Reshaping an antibody against a DUF2188 domain-containing protein

Our target is a DUF2188 domain-containing protein, with this sequence: MAKYDVYKDGEGDWTIVPEGQKIVAPVDVIAMNGAAAETLADVQRIATTKRAGFEANRTHVKSQAVVNRFGPYELAGTIEV

Our starting binder is this antibody Fv: VH: QVQLVQSGAEVKKPGSSVKVSCKASGGSISKLAISWVRQAPGQGLEWMGWIIPILGLTNYAQKFQGRVIITADESSNTAYMELNSLKSEDTAVYYCAKPRGPVRPGVPGALTFDFDIWGQGTMVTVSS VL: DIVLTQTPLSLPVSLGDQASISCRSSQSVDPFNPPGSIHWYLQKPGQSPKLLIYKVSRRFSGVPDRFSGSGSGTDFTLKISRVEAEDLGVYFCSQASRSLTVTFGAGTKLELK

A model of the two together, with the target as the first chain:
């Protein structure tokens, strides 16, 4: 099982990174639509029940300017998938 | 504030091609995603495709695959949509538009398709 | 591709009425496709479309609070609590697919009785 830190981003979506990973490029992120997941519990449930989609939604971000444009990031907690 | 200004109206014969321009101001086109959307007279909106210049990627609606070419010229800060083999049913107003949200390099899936800025539209009339 | 079905296609109203416009999608909002949310536009005669509501329920800058969006799954609604003359025109919903193609609904014309 992999652990992830879950952030609410400045667009109202979820930015999800491996546990302990800072949101500093280069970084792999998983995005989750905030319209589909309102709470951290929703994020955990969706990541678990739709694991293949969750894992396939990984994005490698090389640019700190891009990371910063989706900010600010507010840590909501952790999930385990 | 980004603005999108399009080229003027065109009258074309069937079988010819049209190339509509969309010049950005207030921001670099290389940092935008540009979609093209058309609207036949009295009809709804029809998405044609997008370009993301910083990624070098395009995506086209299946209906237009093989007939549409979307390009961008960063030196002139201008996007282009070329539609080939024109038919009378291609008579429409053609819009360029950009999404509100930022482009995430390396991943087209980071786009939002909530188009907040639209060009003024370009009427293309195809008649014999 | 996604099919968006808007109802009604024409909605005659009096000023001050509440209006409700439906958008039904052949594909639900995908939690792993942030681009795939539902957006709403107003197009007034002779104008380009203007963004009203993004991500189902979020009002775009400058949009009056009499506009509200709601919905989940495949069924989405735009409501106008008290129609004003400036609200007349054609309303479109849109959704992006997982392959990042875009579909618009056919439009709902809000017009005076």
């Amino acid at each position: 099982m992999a652990k992830y830190d879950v952030y609410k981003d400045g667009e109202g979506d979820w930015t999800i990174v491996p546990e302990g990973q800072k949101i500093v490029a280069p970084v792999d992120v998983i995005a989750m639509n905030g319209a589909a997941a309102e709470t951290l519990a929703d994020v955990q449930r969706i990541a678990t029940t739709k694991r293949a989609g969750f894992e396939a939604n990984r994005t490698h971000v090389k640019s700190q300017a891009v990371v910063n444009r989706f900010g600010p990031y507010e840590l909501a907690g952790t999930i385990e998938v | 504030q980004v603005q999108l200004v399009q080229s003027g109206a065109e009258v074309k014969k069937p079988g010819s091609s049209v190339k509509v321009s969309c010049k950005a101001s207030g921001g670099s086109i290389s940092k935008l995603a540009i979609s093209w959307v058309r609207q036949a007279p009295g009809q709804g909106l029809e998405w044609m495709g997008w370009i993301i210049p910083i990624l070098g990627l395009t995506n086209y609606a299946q209906k237009f695959q093989g007939r549409v070419i979307i390009t961008a010229d960063e030196s002139s800060n201008t996007a282009y949509m070329e539609l080939n083999s024109l038919k009378s049913e291609d008579t429409a107003v053609y819009y360029c538009a950009k999404p509100r949200g930022p482009v995430r390099p390396g991943v087209p899936g980071a786009l939002t398709f909530d188009f907040d800025i639209w060009g003024q539209g370009t009427m293309v009339t195809v008649s014999s | 591709d996604i099919v968006l079905t808007q109802t009604p296609l024409s909605l005659p109203v009096s000023l001050g009425d509440q209006a409700s416009i439906s958008c039904r999608s052949s594909q639900s909002v995908d939690p792993f496709n942030p681009p795939g949310s539902i957006h709403w536009y107003l197009q007034k005669p002779g104008q380009s479309p203007k963004l009203l509501i993004y991500k189902v329920s979020r009002r775009f800058s400058g949009v009056p609070d009499r506009f509200s969006g709601s919905g989940s799954g495949t069924d989405f609604t735009l409501k106008i609590s008290r129609v004003e003359a400036e609200d007349l025109g054609v309303y479109f919903c849109s959704q992006a697919s997982r392959s990042l193609t875009v579909t618009f609904g056919a439009g709902t014309k809000l017009e005076l009785k």

The site combines a stretch around the target's acidic E11 and D13, a run from A31 to A36, and helical surfaces bearing I46, F54, V66, R69 and F70. Binder residues are marked HC for heavy chain or LC for light chain, numbered sequentially along each; unmarked residues are the target's. At the start, HC CDR3 reaches E11 and F70, LC CDR1 lies against N33 and F54, and LC K55 pairs with D13.

Every structure and effect here comes from comparing computed models, and none is measured. Each round modifies the current lead, initially the starting antibody.

We begin with LC R58E, in CDR2, and predicted binding is reduced. The arginine grazes E11 and G12, whereas the glutamate version cannot be placed with confidence. A negative charge is plausibly unwelcome so near E11 and D13.

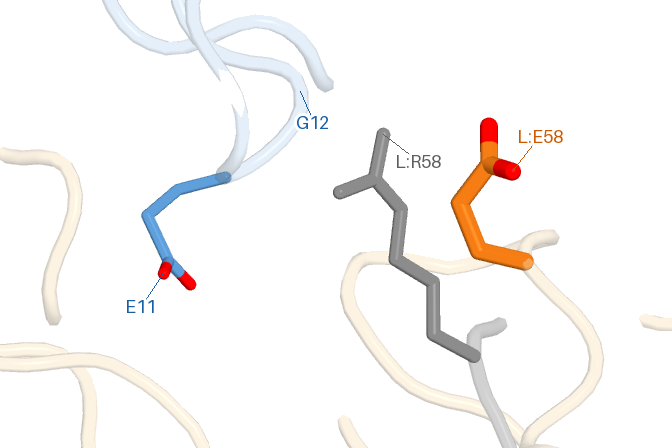
LC R58E beside target E11 and G12, with the old side chain gray, the new one orange and target residues blue. Here and below, any dashes link polar atoms that lie close in one sampled model; the description keeps to bonds found in a majority of the models.

If we make LC G36T, in CDR1, the current lead is expected to be roughly matched. Glycine has no consistent contact, and threonine adds a hydrogen bond to N33. That bond brings no clear gain here, so the glycine stays.

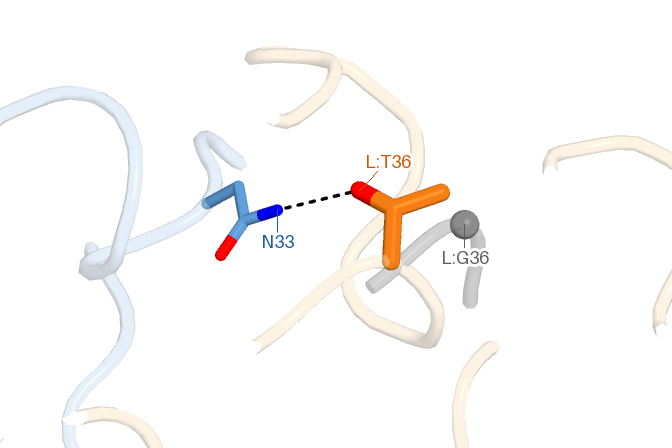
LC G36T with target N33.

The model says HC V107G, in CDR3, leaves the interface about as strong. Valine rests against T59 and glycine gives up that contact, which suggests it contributes little. We keep valine.

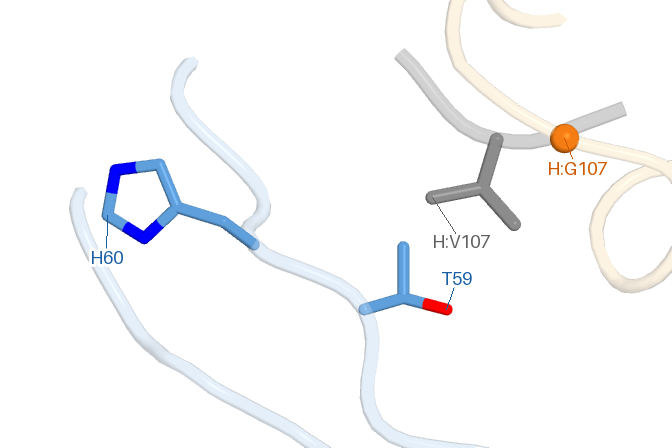
HC V107G with target T59 and H60.

Next door, HC G106D is predicted to bind better and becomes the current lead. Neither residue holds a steady contact. However, HC V107 gains V66 and F70, and LC V29 gains N33, while HC P102 leaves R69. Replacing a flexible glycine may help by changing how the loop sits.

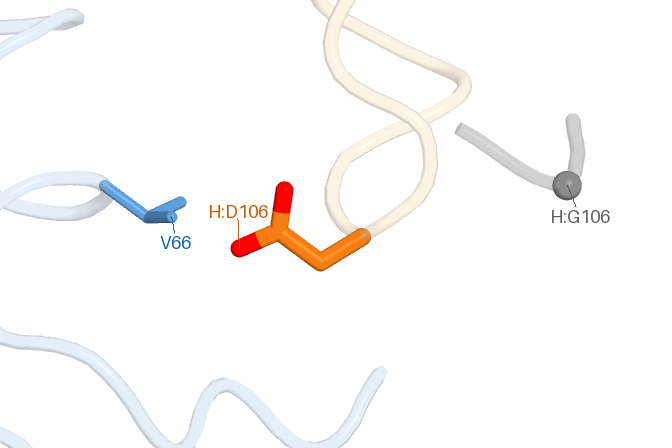
HC G106D near target V66, with the old binder laid onto the new pose.

Round five combines HC P102E, HC R104V and LC G36T, and the prediction places them above the current lead. In HC CDR3, a glancing proline contact with R69 becomes a backbone hydrogen bond, while valine, like the arginine before it, brushes V66, and also R69. The LC threonine again bonds to N33.

HC A110 and LC D30 gain backbone hydrogen bonds to R69 and N33 respectively, though some packing on V66, N33 and A35 disappears. Less positive charge near R69 could help, but we cannot divide the credit. All three substitutions go forward.

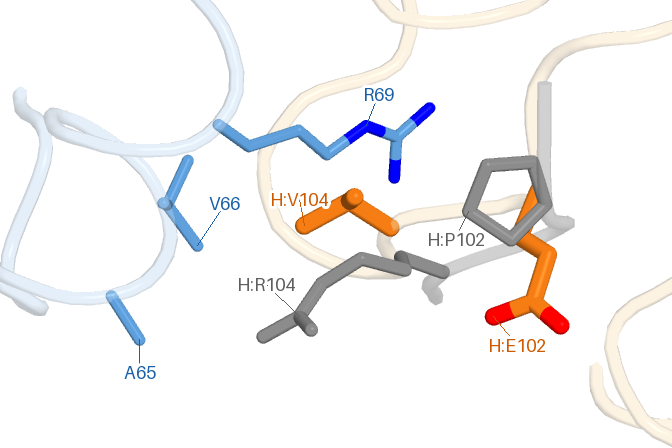
HC R104V and HC P102E with target A65, V66 and R69.

Carrying HC A110F, the binder forms a weaker predicted interaction than the current lead. This CDR3 alanine lies against F70 and makes that backbone bond to R69. Phenylalanine keeps F70 and reaches A31 but loses the bond, perhaps because its bulk displaces the backbone. Alanine stays.

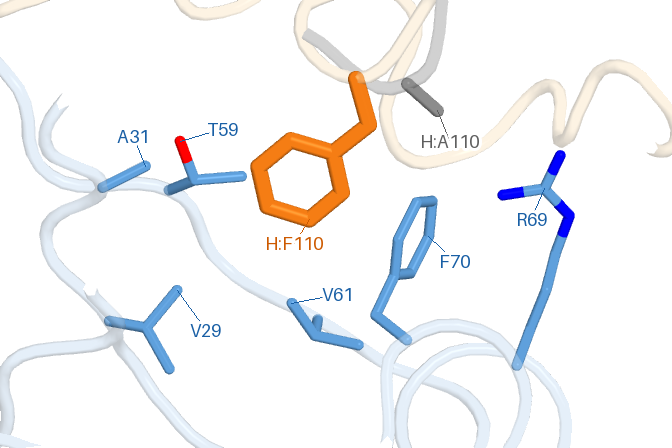
HC A110F with target A31, R69, F70 and nearby residues.

After LC S37N, in CDR1, predicted binding is sharply reduced. Serine lightly touches N33 and A35, and asparagine holds neither. LC V29 also leaves A35 and A36, and the bond from HC A110 to R69 goes. Even a modest enlargement seems to unsettle the fit.

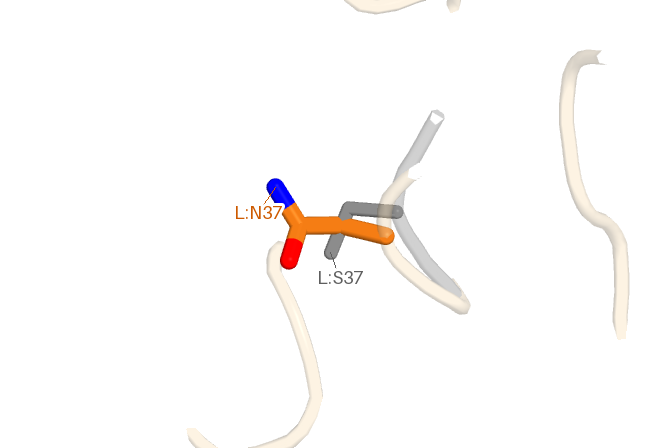
LC S37N, with the old binder laid onto the new pose and no target residue close enough to draw.

With HC D106Y, the current lead is expected to remain the better binder. Both side chains only skim T59. HC V104 gains packing on R69, but HC A110 loses its bond there. Aspartate may suit the loop's shape, or the nearby positive K62, better than a bulky neutral ring.

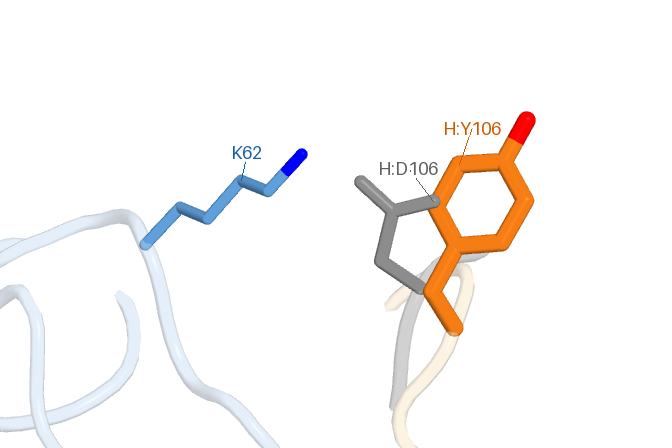
HC D106Y with target K62.

The model says HC R100Q, in CDR3, greatly weakens the interface. Arginine forms a salt bridge with E11, which neutral glutamine cannot replace. HC V104 picks up R69 and F70, but LC R58 leaves G12 and HC A110 loses its R69 bond. The charge pair looks like an anchor, and we retain it.

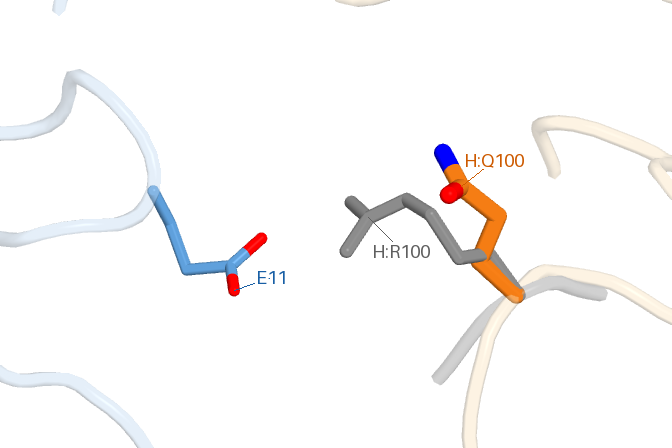
HC R100Q with target E11.

Round ten, LC P31M in CDR1, comes out far worse in the prediction. Proline nestles against A36 and I46, with a backbone-to-backbone hydrogen bond to N33. Methionine keeps that bond and I46 but trades A36 for K50. Elsewhere, LC V29 loses A36, and the bonds from LC T36 to N33 and HC A110 to R69 break. Proline's rigidity may be organizing this loop.

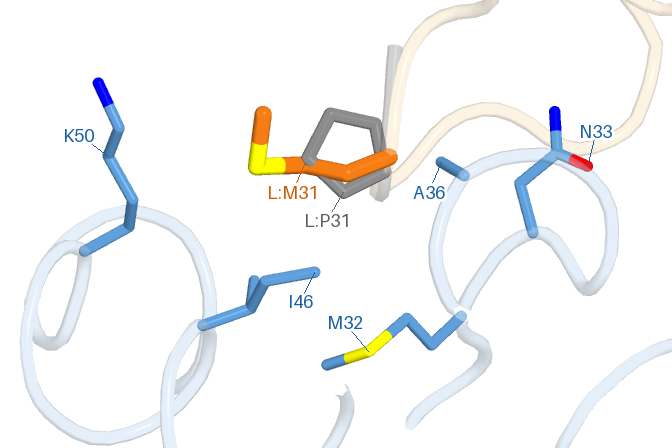
LC P31M with target N33, A36, I46 and K50.

At the same position, LC P31F lands far below the current lead in modelled binding. Phenylalanine preserves proline's contacts and adds K50, yet LC R58 loses G12 and HC A110 loses its R69 bond. Extra local packing apparently cannot repay the disturbance farther away.

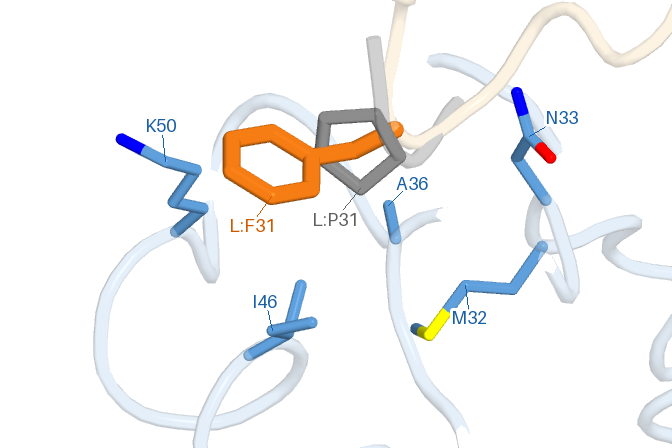
LC P31F with target N33, A36, I46 and K50.

Carrying LC S37L, the binder is predicted to interact much more weakly. Leucine presses on N33, where serine only brushes N33 and A35. As with asparagine, LC V29 loses A35 and A36, and HC A110 its R69 bond. A polar and a greasy replacement doing the same damage points to size, so serine stays.

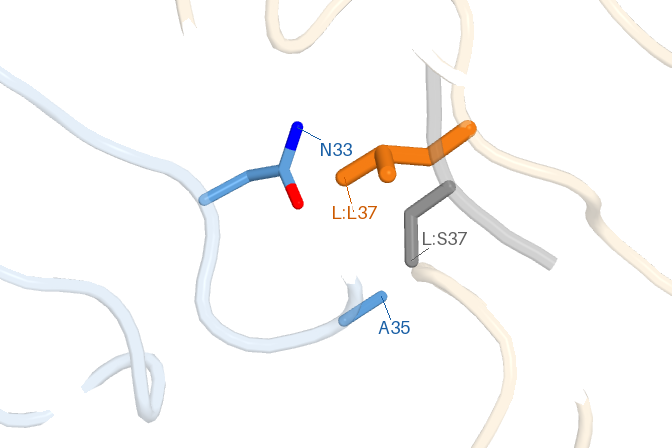
LC S37L with target N33 and A35.

After LC D30N, in CDR1, predicted binding falls. Both residues make the backbone hydrogen bond to N33, so the contacts do not explain the drop. The charge may matter indirectly, and we keep aspartate.

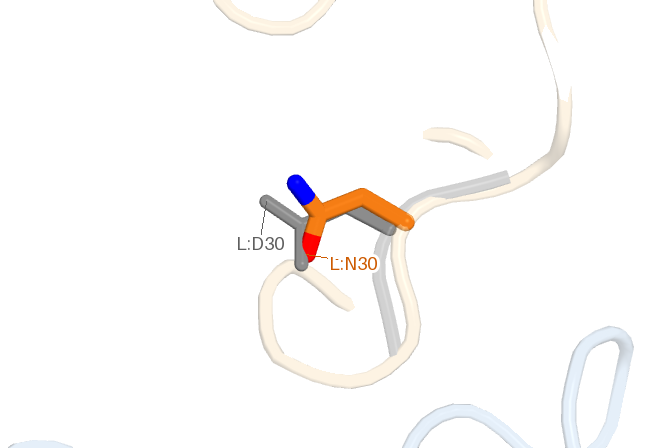
LC D30N, with no target residue close enough to draw.

If we introduce LC P31Y, the current lead is expected to stay far ahead. Tyrosine retains proline's contacts and adds K50, but the pose shifts. LC V29 leaves A35, LC N33 loses its backbone bond to the target's N33, and HC A110 its bond to R69. All three replacements suggest a need for a compact, constrained residue.

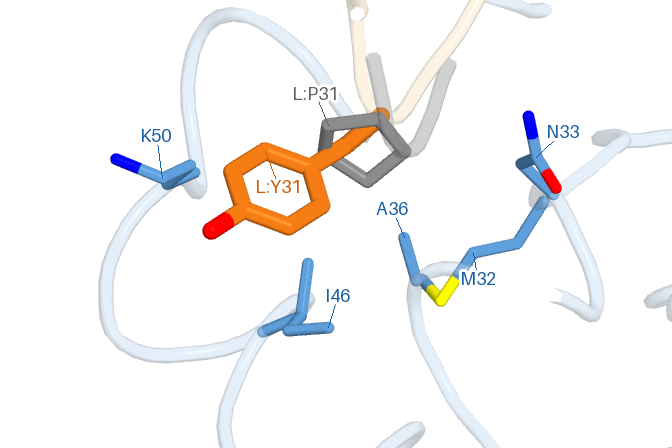
LC P31Y with target N33, A36, I46 and K50.

The model says HC L32Y, in CDR1, strengthens the interface, giving us a new current lead. Neither leucine nor tyrosine touches the target consistently, and the contacts offer no explanation. Support for neighboring loops is one possibility.

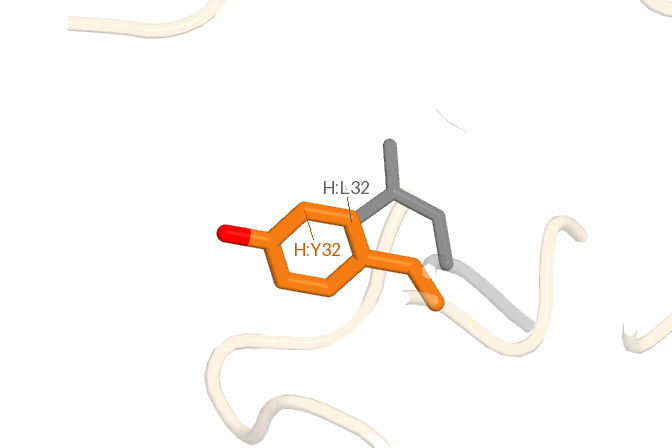
HC L32Y, with no target residue close enough to draw.

LC P35S, in CDR1, is predicted to bind better and is carried forward. Neither residue has a steady target contact, but LC K55 gains a salt bridge with E11, LC P31 reaches K50, and HC V107 settles against F70. Releasing this proline may let the loop seat more comfortably.

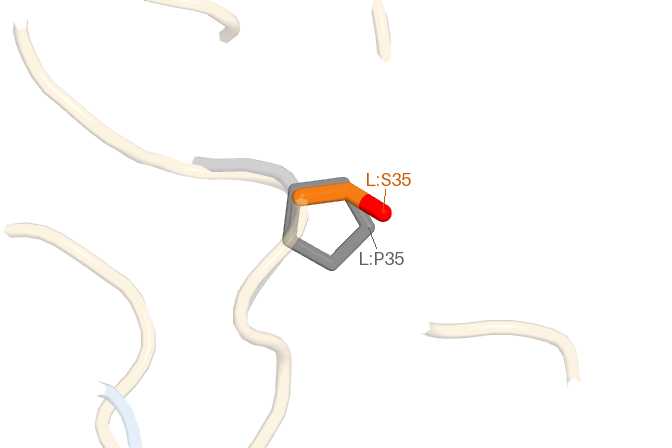
LC P35S, with no target residue close enough to draw.

Beside it, LC P34F puts modelled binding far below the current lead. Proline sits against D13 and A31, and phenylalanine extends this to M32 and N33. Other packing appears around R69, A36 and M32, but LC T36 loses its N33 hydrogen bond, LC R58 leaves E11, and HC V107 leaves F70. The larger ring probably distorts the fit.

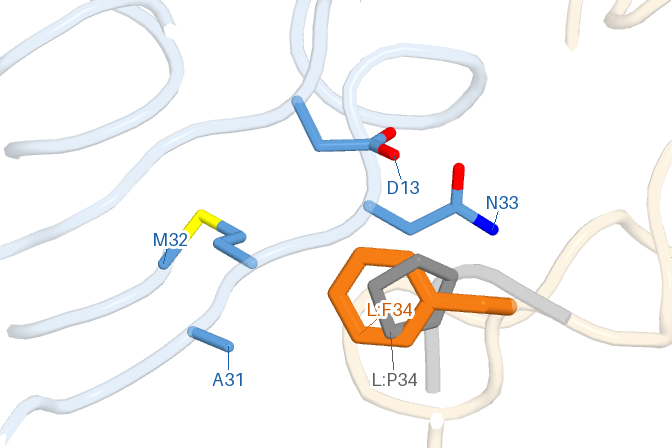
LC P34F with target D13, A31, M32 and N33.

Carrying HC V107I, the binder roughly matches the current lead in predicted strength. Isoleucine exchanges valine's F70 contact for T59, V61 and V66. Together with the earlier glycine result, this suggests a tolerant position, and valine stays.

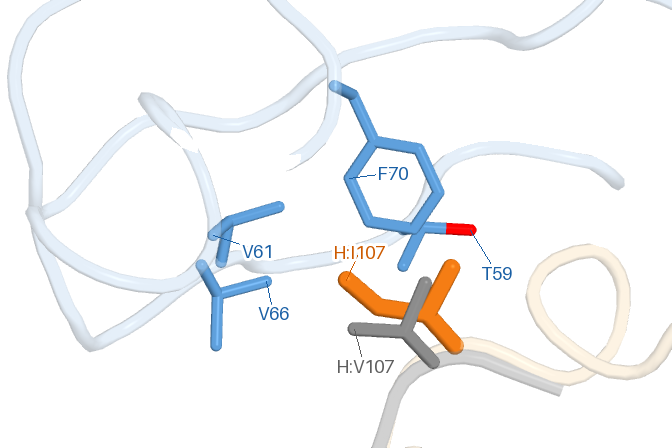
HC V107I with target T59, V61, V66 and F70.

The best design overall therefore carries HC L32Y, HC P102E, HC R104V, HC G106D, LC P35S and LC G36T. It has a confidently modelled interface and is predicted to bind far better than the start.

Here is its sequence: VH: QVQLVQSGAEVKKPGSSVKVSCKASGGSISKYAISWVRQAPGQGLEWMGWIIPILGLTNYAQKFQGRVIITADESSNTAYMELNSLKSEDTAVYYCAKPRGEVVPDVPGALTFDFDIWGQGTMVTVSS VL: DIVLTQTPLSLPVSLGDQASISCRSSQSVDPFNPSTSIHWYLQKPGQSPKLLIYKVSRRFSGVPDRFSGSGSGTDFTLKISRVEAEDLGVYFCSQASRSLTVTFGAGTKLELK

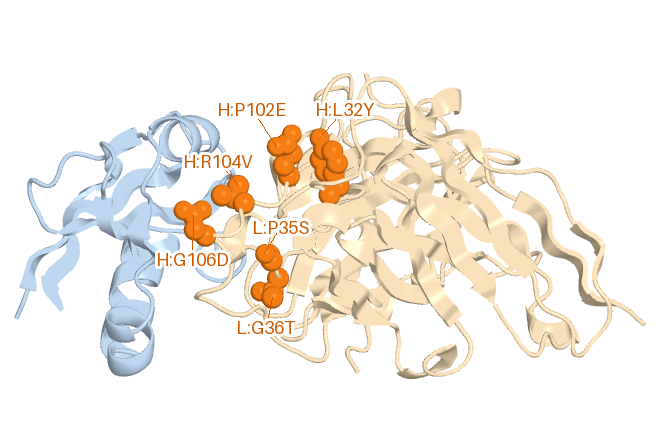
The whole final complex, with the target pale blue, the binder pale orange and side chains that differ from the start as orange spheres.

So what does this target want? The predictions favor positive side chains facing E11 and D13, supplied by HC R100, LC K55 and LC R58. Around N33, they favor a closely fitted LC CDR1 rich in backbone hydrogen bonds, with aspartate at 30, prolines at 31 and 34, and a small serine at 37. LC F32, never varied here, lays its aromatic ring against the helical surface around I46 and F54.

At R69 and F70, they favor backbone bonds from HC E102 and a small HC A110, while HC V107 is forgiving. Away from steady contact, they prefer HC Y32, HC D106 and LC S35. They argue against removing the positive charges facing E11, and against enlarging LC P31, LC P34, LC S37 or HC A110, where added bulk repeatedly coincides with lost hydrogen bonds.